The target is an HTH LytTR-type domain-containing protein from an unclassified *Lysinibacillus*, and the chain used here may be just one domain of it. LytTR domains are best known as DNA-binding modules in bacterial transcription regulators.

Target sequence: MQVARMELGKVVVYMVDGDWFEIKETLQELENLLGEQFVRISKSAIVNIDSIKTVKASFNGTMELYLENGYEEVISRTYRKQFKERLGVK

The binder is an antibody Fv, with VH and VL each numbered straight along its own chain.

Starting Fv, VH then VL: VH: QVQLVQSGSEVKKPGASVKVSCKASGYNFKSYGMSWVRQAPGQGLEWMGWIHPVVEPAKYGNNLQGRVTVTTDTSTATAYMEVRSLTSDDTAVYYCARHNYFGGDWSLDVWGQGTLVTVSS VL: DVVMTQSPLSLPVTLGQPASISCRSSQSLVDDDGNTLLNWFQQRPGQSPRRLIYKASNRDSGVPDRFSGSGSGTTFTLKISRVEAEDVGIYYCMQSLEQTYTFGQGTKVEIK

A model of the two together, with the target as the first chain:
Amino acid sequence: MQVARMELGKVVVYMVDGDWFEIKETLQELENLLGEQFVRISKSAIVNIDSIKTVKASFNGTMELYLENGYEEVISRTYRKQFKERLGVK
Amino acid sequence: QVQLVQSGSEVKKPGASVKVSCKASGYNFKSYGMSWVRQAPGQGLEWMGWIHPVVEPAKYGNNLQGRVTVTTDTSTATAYMEVRSLTSDDTAVYYCARHNYFGGDWSLDVWGQGTLVTVSS
Amino acid sequence: DVVMTQSPLSLPVTLGQPASISCRSSQSLVDDDGNTLLNWFQQRPGQSPRRLIYKASNRDSGVPDRFSGSGSGTTFTLKISRVEAEDVGIYYCMQSLEQTYTFGQGTKVEIK
Repeated sequence: MQVARMELGKVVVYMVDGDWFEIKETLQELENLLGEQFVRISKSAIVNIDSIKTVKASFNGTMELYLENGYEEVISRTYRKQFKERLGVK
Repeated sequence: QVQLVQSGSEVKKPGASVKVSCKASGYNFKSYGMSWVRQAPGQGLEWMGWIHPVVEPAKYGNNLQGRVTVTTDTSTATAYMEVRSLTSDDTAVYYCARHNYFGGDWSLDVWGQGTLVTVSS
Repeated sequence: DVVMTQSPLSLPVTLGQPASISCRSSQSLVDDDGNTLLNWFQQRPGQSPRRLIYKASNRDSGVPDRFSGSGSGTTFTLKISRVEAEDVGIYYCMQSLEQTYTFGQGTKVEIK
């Protein structure tokens, strides 16, 4: 699994090979099932740390996350502290 | 087993550059930062800078700004440290050390074996 | 930068006797979560530094219980309850609260 995203009221899991699946679980339920390899970045997304290409942090605290598959996501303010702690970033 | 294995010793002339490598194994490289620390002969430890493999930017100590660049290659789980415009004052053993944050730790929990860089005219 | 000051800088000891090393910081090392970010390292002759203590008082795995760390705020102590020959080396405190991590000057422990 590369990323799980909320899309049109359902959770979609995107795999490394480009396949995708809809699941019944909420992102909160999925977060509770997933291990340390995964981190919540917003109300609508959970990412695999191994799928992260880079994260660009600015002086104003904005964090832009870039996945290996080319997708770009901004880490929401609410989840920023949790993300930093999970990756060992101050 | 968590290991950091550094490249071999180097002898350089003043004005040259040196690039030291630090190969990591036994842990998820993208989940931990890496510090570089040096020690001149008979002297104490000096923190040089820090990089996270996926979170930009790298950070540097105040005394070496402008001459030091730290990088990583996530495909080989290797960290690099380069010092430019070497002088004899840069003769030291250079260490890589892993940052740990888990449990609020924020310490250097695993160290490489060290790389001696000798700068002589 | 946070200044770390160790004392003494040289500590000759007799085998089997206790030893105590002090470290002071120019500012509090307590973070927003209440962690005290003070670390102790041992460097035996010819070796890389080894972590002994993190978060002021937590012994690292494999560190003998004769080593203990204490203190909070700005004043910290590393104690060795009964010095052994293998304890010869230089001991460093380090703060990890501020991103420019800084070390004390080191304390050289020698057998007298």

The site combines a strand (Lys53 to Ala57, with Met63 nearby), a helix (Lys81 to Leu87), the tail that follows it (Gly88 to Lys90), and a short stretch around Glu36, Gln37 and Ile49 to Ile52. It mixes greasy patches with many charges, mostly lysine and glutamate. In the starting model, VH does most of the work. CDR-H1 sits over Asp50, CDR-H2 runs along the strand, and CDR-H3 covers the tail. VL adds a salt bridge from Asp33 to the target's Lys81 and backbone hydrogen bonds to Lys90.

All of this, poses and rankings alike, comes from predicted structures judged at the interface; nothing here has been measured.

The first step makes three edits to the starting Fv: VH Asn28Arg, VH Pro57Val and VL Gln99Ile. Asn28, in CDR-H1, hydrogen-bonds to the target's Gln37 and Asp50. Pro57, in CDR-H2, only grazes Ala57, and Gln99, in CDR-L3, only grazes Lys90. The variant ranks far worse, so the starting Fv stays the template. The model doesn't settle on a trustworthy placement, which leaves no new contacts to read and no way to say which edit does the damage.

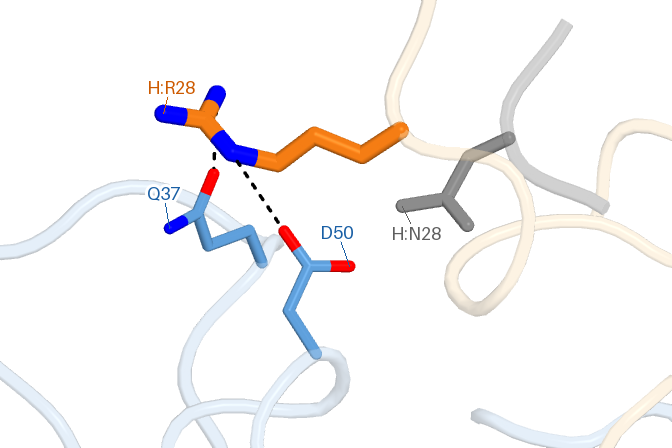
VH Asn28Arg, old side chain in gray and new one in orange, with the target's Gln37 and Asp50 in blue. Dashes in these pictures mark polar contacts in a single prediction; the text goes by what most predictions agree on, which may be fewer bonds.

Next come VH Val55Phe and VL Asp33Tyr. Val55 is in CDR-H2, against the target's Val55 and Val89. Asp33, in CDR-L1, holds the salt bridge to Lys81 while sitting close to Glu85, a like charge. This step ranks worse, and the template is unchanged. Phe55 actually touches more, adding Met63 and Phe83, and Tyr33 hydrogen-bonds to Lys81 and Glu85 in place of the salt bridge. Meanwhile the neighboring VH Glu56 loses its hydrogen bond to Thr54. Phe55 may simply be too bulky for this spot, though the paired VL edit could matter as much.

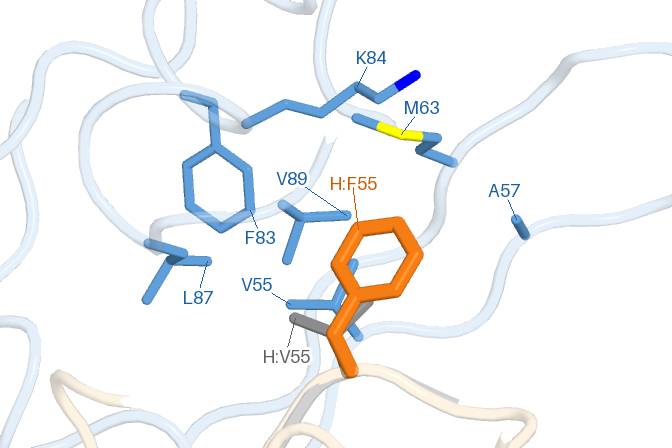
VH Val55Phe beside the target's Val55, Met63, Phe83 and Val89.

The following step tries VH Glu56Ile with VL Ser96Ile. Glu56, in CDR-H2, hydrogen-bonds to Thr54 with its side chain and pairs backbone to backbone with Val55 and Ala57. Ser96, in CDR-L3, reaches Lys90 through its own backbone. Predicted binding is improved, and both isoleucines enter the template. Ile56 keeps the backbone pairing and lies against Thr54 and Lys56, while Ile96 makes only slight contact with Lys90. VH Ser31 gains a backbone pairing with Gly88, but VH Lys30 loses a salt bridge with Glu68 and VH Val54 loses its backbone bond to Thr54. With gains and losses this mixed, the contacts don't explain the result.

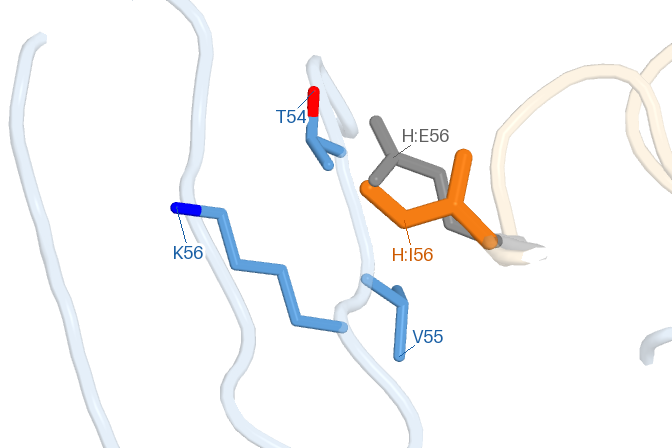
VH Glu56Ile over the target's Thr54, Val55 and Lys56.

Then two aspartates go into VH: Asn28Asp and Val54Asp. Asn28 is still bonded to Gln37 and Asp50. Val54, in CDR-H2, rests on Ile52 and pairs through its backbone with Val55. The result ranks far worse and the template stands. Again there is no reliable placement. A plausible reading is that charge is unwelcome at both places, since Asp28 would face the target's Asp50 and Asp54 would replace a greasy side chain beside Ile52. The step can't separate the two.

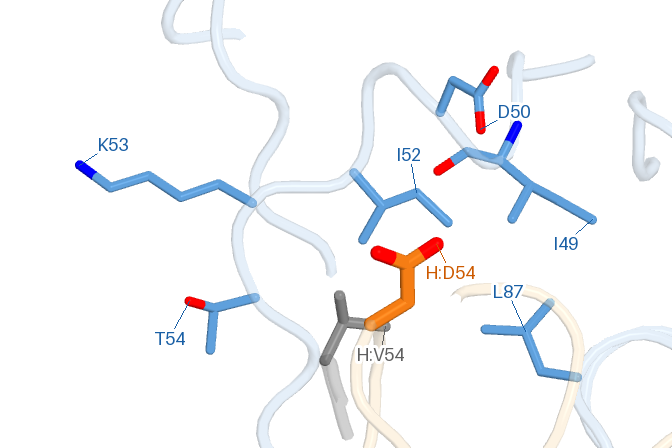
VH Val54Asp, laid onto the earlier design's pose, near the target's Ile49, Ile52 and Thr54.

Three edits arrive together in the next step: VH Ser31Met, VH Ile56Glu and VL Gln99Leu. Ser31, in CDR-H1, has only its backbone pairing with Gly88. Ile56 lies on Thr54 and Lys56, and the edit restores the original glutamate. Gln99 has no lasting contact. The variant ranks better and becomes the template, with all three edits carried forward. Met31 now reaches Glu36, Ile49 and Arg86, Glu56 recovers its bond to Thr54, and Val54 regains its own backbone bond to the same residue. Leu99 still touches nothing. Met31's longer, nonpolar side chain probably helps, but the return of Glu56 is mixed in with it.

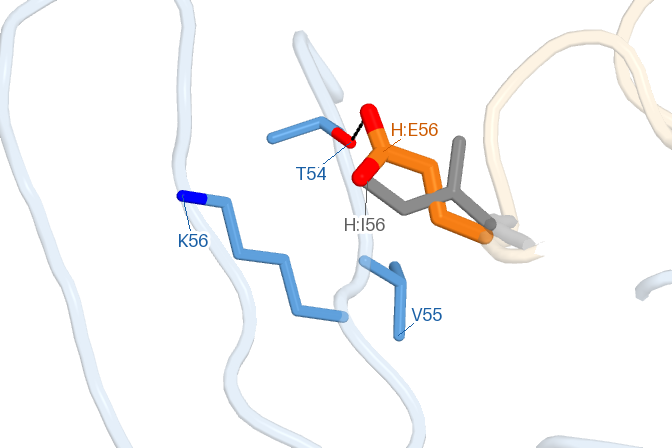
VH Ile56Glu at the target's Thr54, Val55 and Lys56.

VH Tyr32Thr and VL Ile96Tyr follow. Tyr32, in CDR-H1, brushes Leu87, and Ile96 now bonds to Lys90 through its backbone. Predicted binding is essentially unchanged, so neither edit is kept. Thr32 brushes Leu87 just as lightly. Tyr96 loses the bond to Lys90, and VH Tyr101 comes away from Gly88, while VH Lys30 regains its salt bridge with Glu68. These shifts may roughly cancel.

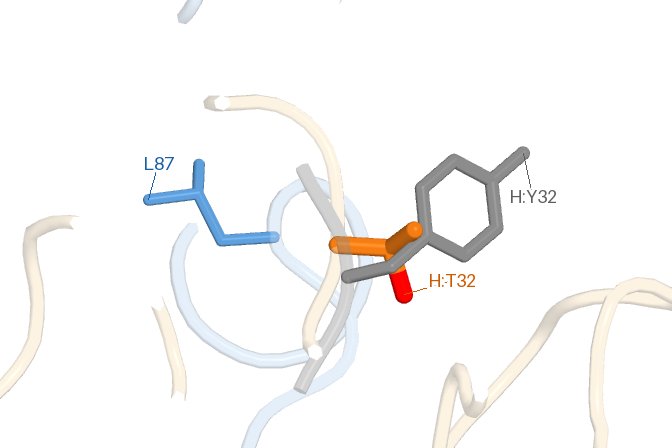
VH Tyr32Thr and the target's Leu87.

The next three edits are VH Tyr101Asn, VL Leu37Lys and VL Tyr101Ile. VH Tyr101, in CDR-H3, lies against Gly88. VL Leu37 (CDR-L1) and VL Tyr101 (CDR-L3) both sit at the edge of Lys90. This one ranks worse, and the template holds. Asn101 keeps Gly88 and even adds a side-chain hydrogen bond to the backbone of Arg86, but both VL positions lose their touch on Lys90. That thinning on the VL side is a possible cause, and a lysine at 37 also brings positive charge toward a positive residue.

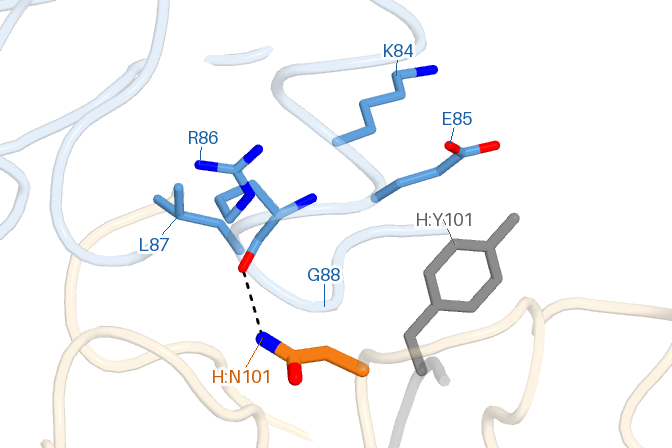
VH Tyr101Asn by the target's Arg86, Leu87 and Gly88.

VH Gly33Thr and VH Val55Leu are tried next. Gly33, in CDR-H1, just meets Gly88; Val55 still covers the target's Val55 and Val89. The pair ranks far worse and is dropped. On paper little is lost: Leu55 touches the same two valines, Thr33 hydrogen-bonds to the backbone of Gly88, and Lys30 regains Glu68. Only one backbone pairing, Glu56 with Ala57, disappears. Since both edits enlarge a small residue, crowding is a reasonable suspicion, but the contacts don't prove it.

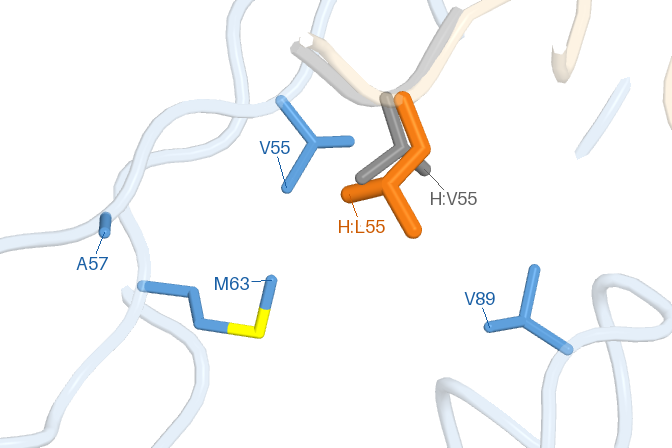
VH Val55Leu facing the target's Val55, Ala57, Met63 and Val89.

Now VL alone changes, with Asp33Glu and Tyr101Arg. Asp33 holds Lys81 and sits near Glu85; Tyr101 grazes Lys90. Predicted binding is strongly reduced, and the template remains. Glu33 keeps the salt bridge, so losing that contact can't be the reason. Arg101 no longer meets Lys90, and a positive side chain next to a lysine is a likely part of the problem.

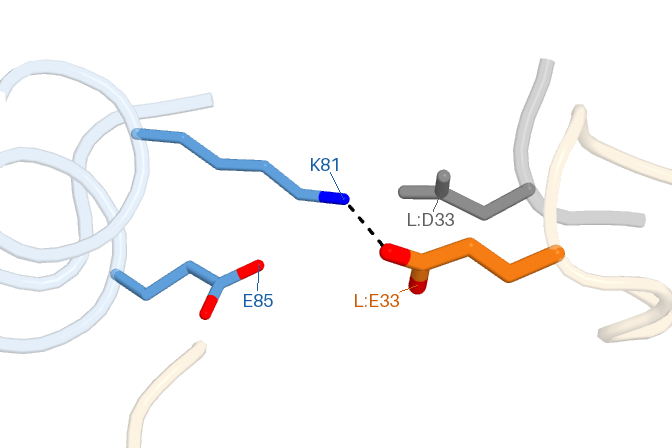
VL Asp33Glu with the target's Lys81 and Glu85.

The next step edits three VH residues: Val54Ile, Glu56Asp and Tyr101His. Val54 rests on Ile52 and makes backbone bonds to Thr54 and Val55, Glu56 holds Thr54, Val55 and Ala57, and Tyr101 covers Gly88. It ranks about the same, so the template doesn't move. Ile54 keeps everything and adds Leu87. Asp56 repeats every contact of Glu56. His101 lies on Leu87 and Gly88 and hydrogen-bonds to the backbone of Arg86 and Gly88. Conservative swaps that preserve the contacts plausibly explain the level result, even with a few contacts gained.

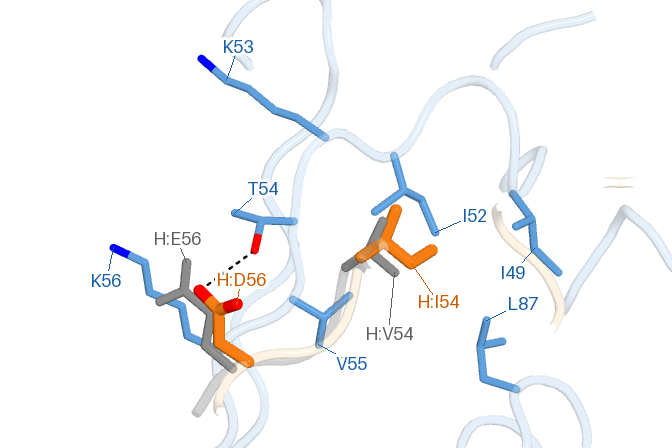
VH Val54Ile and Glu56Asp along the target's Ile52, Thr54, Val55 and Leu87.

Tyr101His returns in the following step, this time with VH Phe102Trp. Tyr101 is against Gly88 as before, while Phe102, its CDR-H3 neighbor, has no lasting contact. The double edit ranks better, and both residues join the template. His101 keeps Gly88 and bonds to the backbone of Arg86, and Trp102 lies against Glu36 and Arg86. The large aromatic surface of Trp102 is a likely contributor, though His101 changes at the same time.

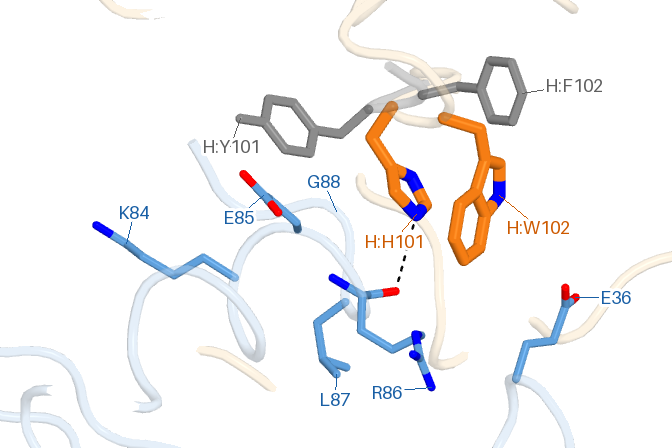
VH Tyr101His and Phe102Trp around the target's Glu36, Arg86 and Gly88.

VH Lys30Phe and VL Leu97Phe come next. Lys30, in CDR-H1, lies on Ile49 and Asp50 and hydrogen-bonds to the backbone of Asp50 and Ile52. Leu97, in CDR-L3, bonds to Lys90 through its backbone. The step ranks worse and the template is kept. Phe97 retains its bond, whereas Phe30 touches only Asp50. A phenylalanine side chain can't replace lysine's hydrogen bonds or its positive charge, which probably accounts for some of the drop.

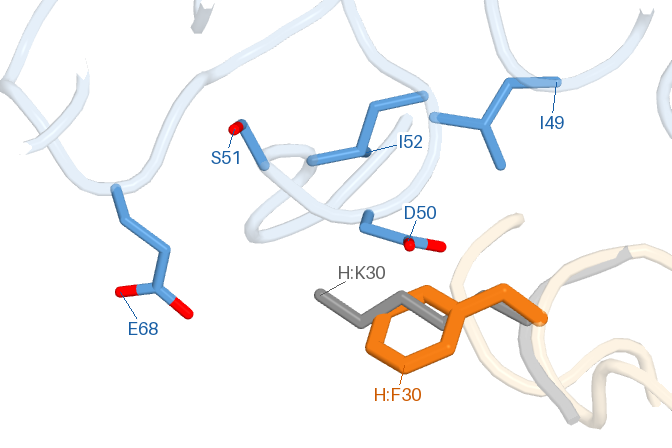
VH Lys30Phe near the target's Ile49, Asp50, Ile52 and Glu68.

Another cross-chain pair is VH Trp106Val with VL Leu37Phe. Trp106, in CDR-H3, covers Gly88, Val89 and Lys90; Leu37 skims Lys90. Predicted binding is reduced, and neither edit stays. Val106 reaches nothing on the target, Phe37 loses its slight touch, and VL Ile96 drops its backbone bond to Lys90. The small valine likely can't cover the tail as tryptophan does.

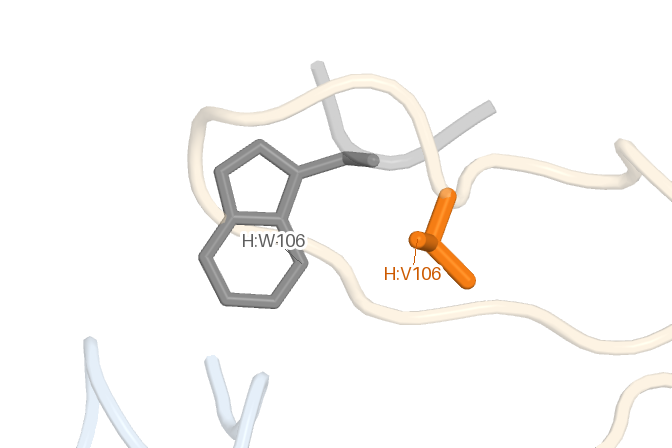
VH Trp106Val, with the old binder laid onto the new pose and no target residue close enough to be drawn.

The next variant carries VH Gly33Asn, Val54His and Trp102Tyr. Gly33 just meets Gly88, Val54 has its place on Ile52 with the backbone bonds to Thr54 and Val55, and Trp102 covers Glu36 and Arg86. It ranks far worse, leaving the template alone, and the placement can't be trusted. A polar histidine beside Ile52 is a plausible liability, but any of the three could be responsible.

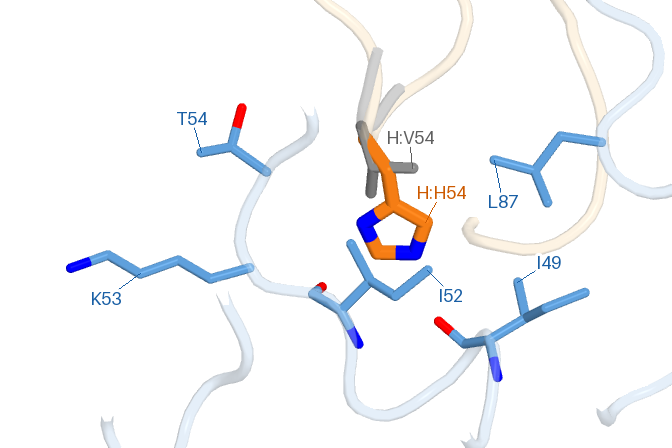
VH Val54His by the target's Ile49, Ile52, Thr54 and Leu87.

VH Lys30Glu, Trp50Phe and Glu56Ser are then combined. Lys30 has the Asp50 and Ile52 contacts described above, Trp50 in CDR-H2 lies on Val89, and Glu56 holds the strand. This too ranks far worse, with no dependable pose, and the template survives. Reversing the charge at 30 would set glutamate beside the target's Asp50, a likely repulsion. The other two edits may add to it.

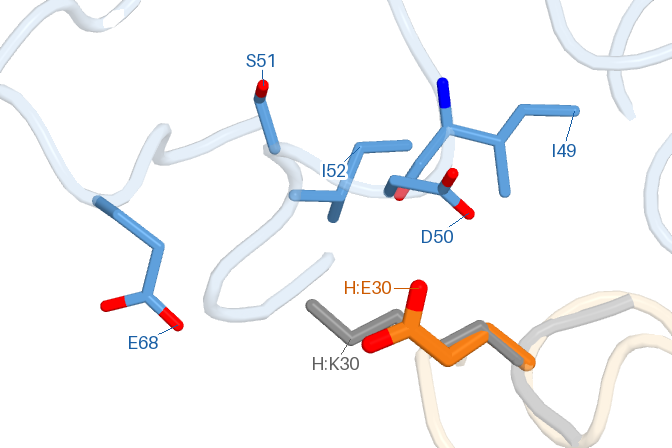
VH Lys30Glu, laid onto the earlier design's pose, near the target's Asp50, Ile52 and Glu68.

VH Trp50Leu and Val55Leu form the next step. Trp50 lies on Val89, and Val55 on the target's Val55 and Val89. The pair ranks far worse and is rejected, once more without a settled placement. Leucine is smaller than tryptophan and larger than valine, so poor fit at either position is possible, but no contacts remain to test that.

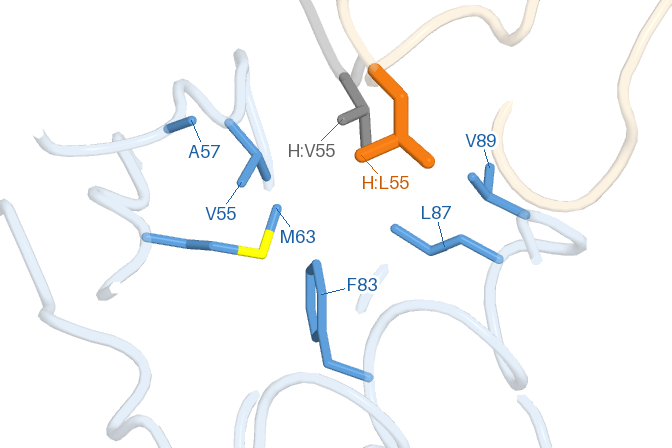
VH Val55Leu with the target's Val55, Met63, Phe83 and Val89.

That closes the series. The best design is the template built in the Tyr101His/Phe102Trp step. Relative to the start it carries VH Ser31Met, Tyr101His and Phe102Trp plus VL Ser96Ile and Gln99Leu, with VH Glu56 back to its original identity. It ranks far better than the start, and its predicted interface is confident.

Final Fv, VH then VL: VH: QVQLVQSGSEVKKPGASVKVSCKASGYNFKMYGMSWVRQAPGQGLEWMGWIHPVVEPAKYGNNLQGRVTVTTDTSTATAYMEVRSLTSDDTAVYYCARHNHWGGDWSLDVWGQGTLVTVSS VL: DVVMTQSPLSLPVTLGQPASISCRSSQSLVDDDGNTLLNWFQQRPGQSPRRLIYKASNRDSGVPDRFSGSGSGTTFTLKISRVEAEDVGIYYCMQILELTYTFGQGTKVEIK

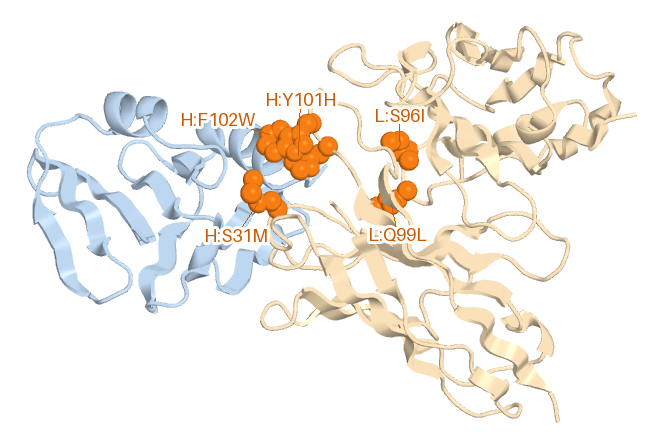
The whole final complex, target in pale blue and binder in pale orange, with the side chains that differ from the start as orange spheres.

So what do the predictions favor against this target? Mostly a VH-led interface. At VH 30, keep a lysine: it serves Asp50 and Ile52, and both phenylalanine and glutamate appear in losing steps. At VH 28, keep the neutral asparagine near Asp50, since arginine and aspartate both sit in variants that fall far behind. A long nonpolar residue such as methionine looks useful at VH 31.

Along the strand, VH 54 wants a greasy, branched side chain. Isoleucine is tolerated there, while aspartate and histidine occur only in large losses. VH 55 favors valine itself, as the larger phenylalanine and leucine never appear in a winning step. VH 56 is less clear: isoleucine and glutamate each feature in a gain, and aspartate holds level, so the backbone pairing may matter as much as the side chain.

Over the tail, favor tryptophan at VH 50, 102 and 106, and histidine at VH 101, where it can bond to the backbone of Arg86. Leave VH 33 as glycine. On VL, keep Asp33 opposite Lys81, and avoid adding positive charge around Lys90.

Nearly every step combines edits, so treat these as leanings, not rules. A contact count can mislead too: some variants keep or even add contacts and still rank worse.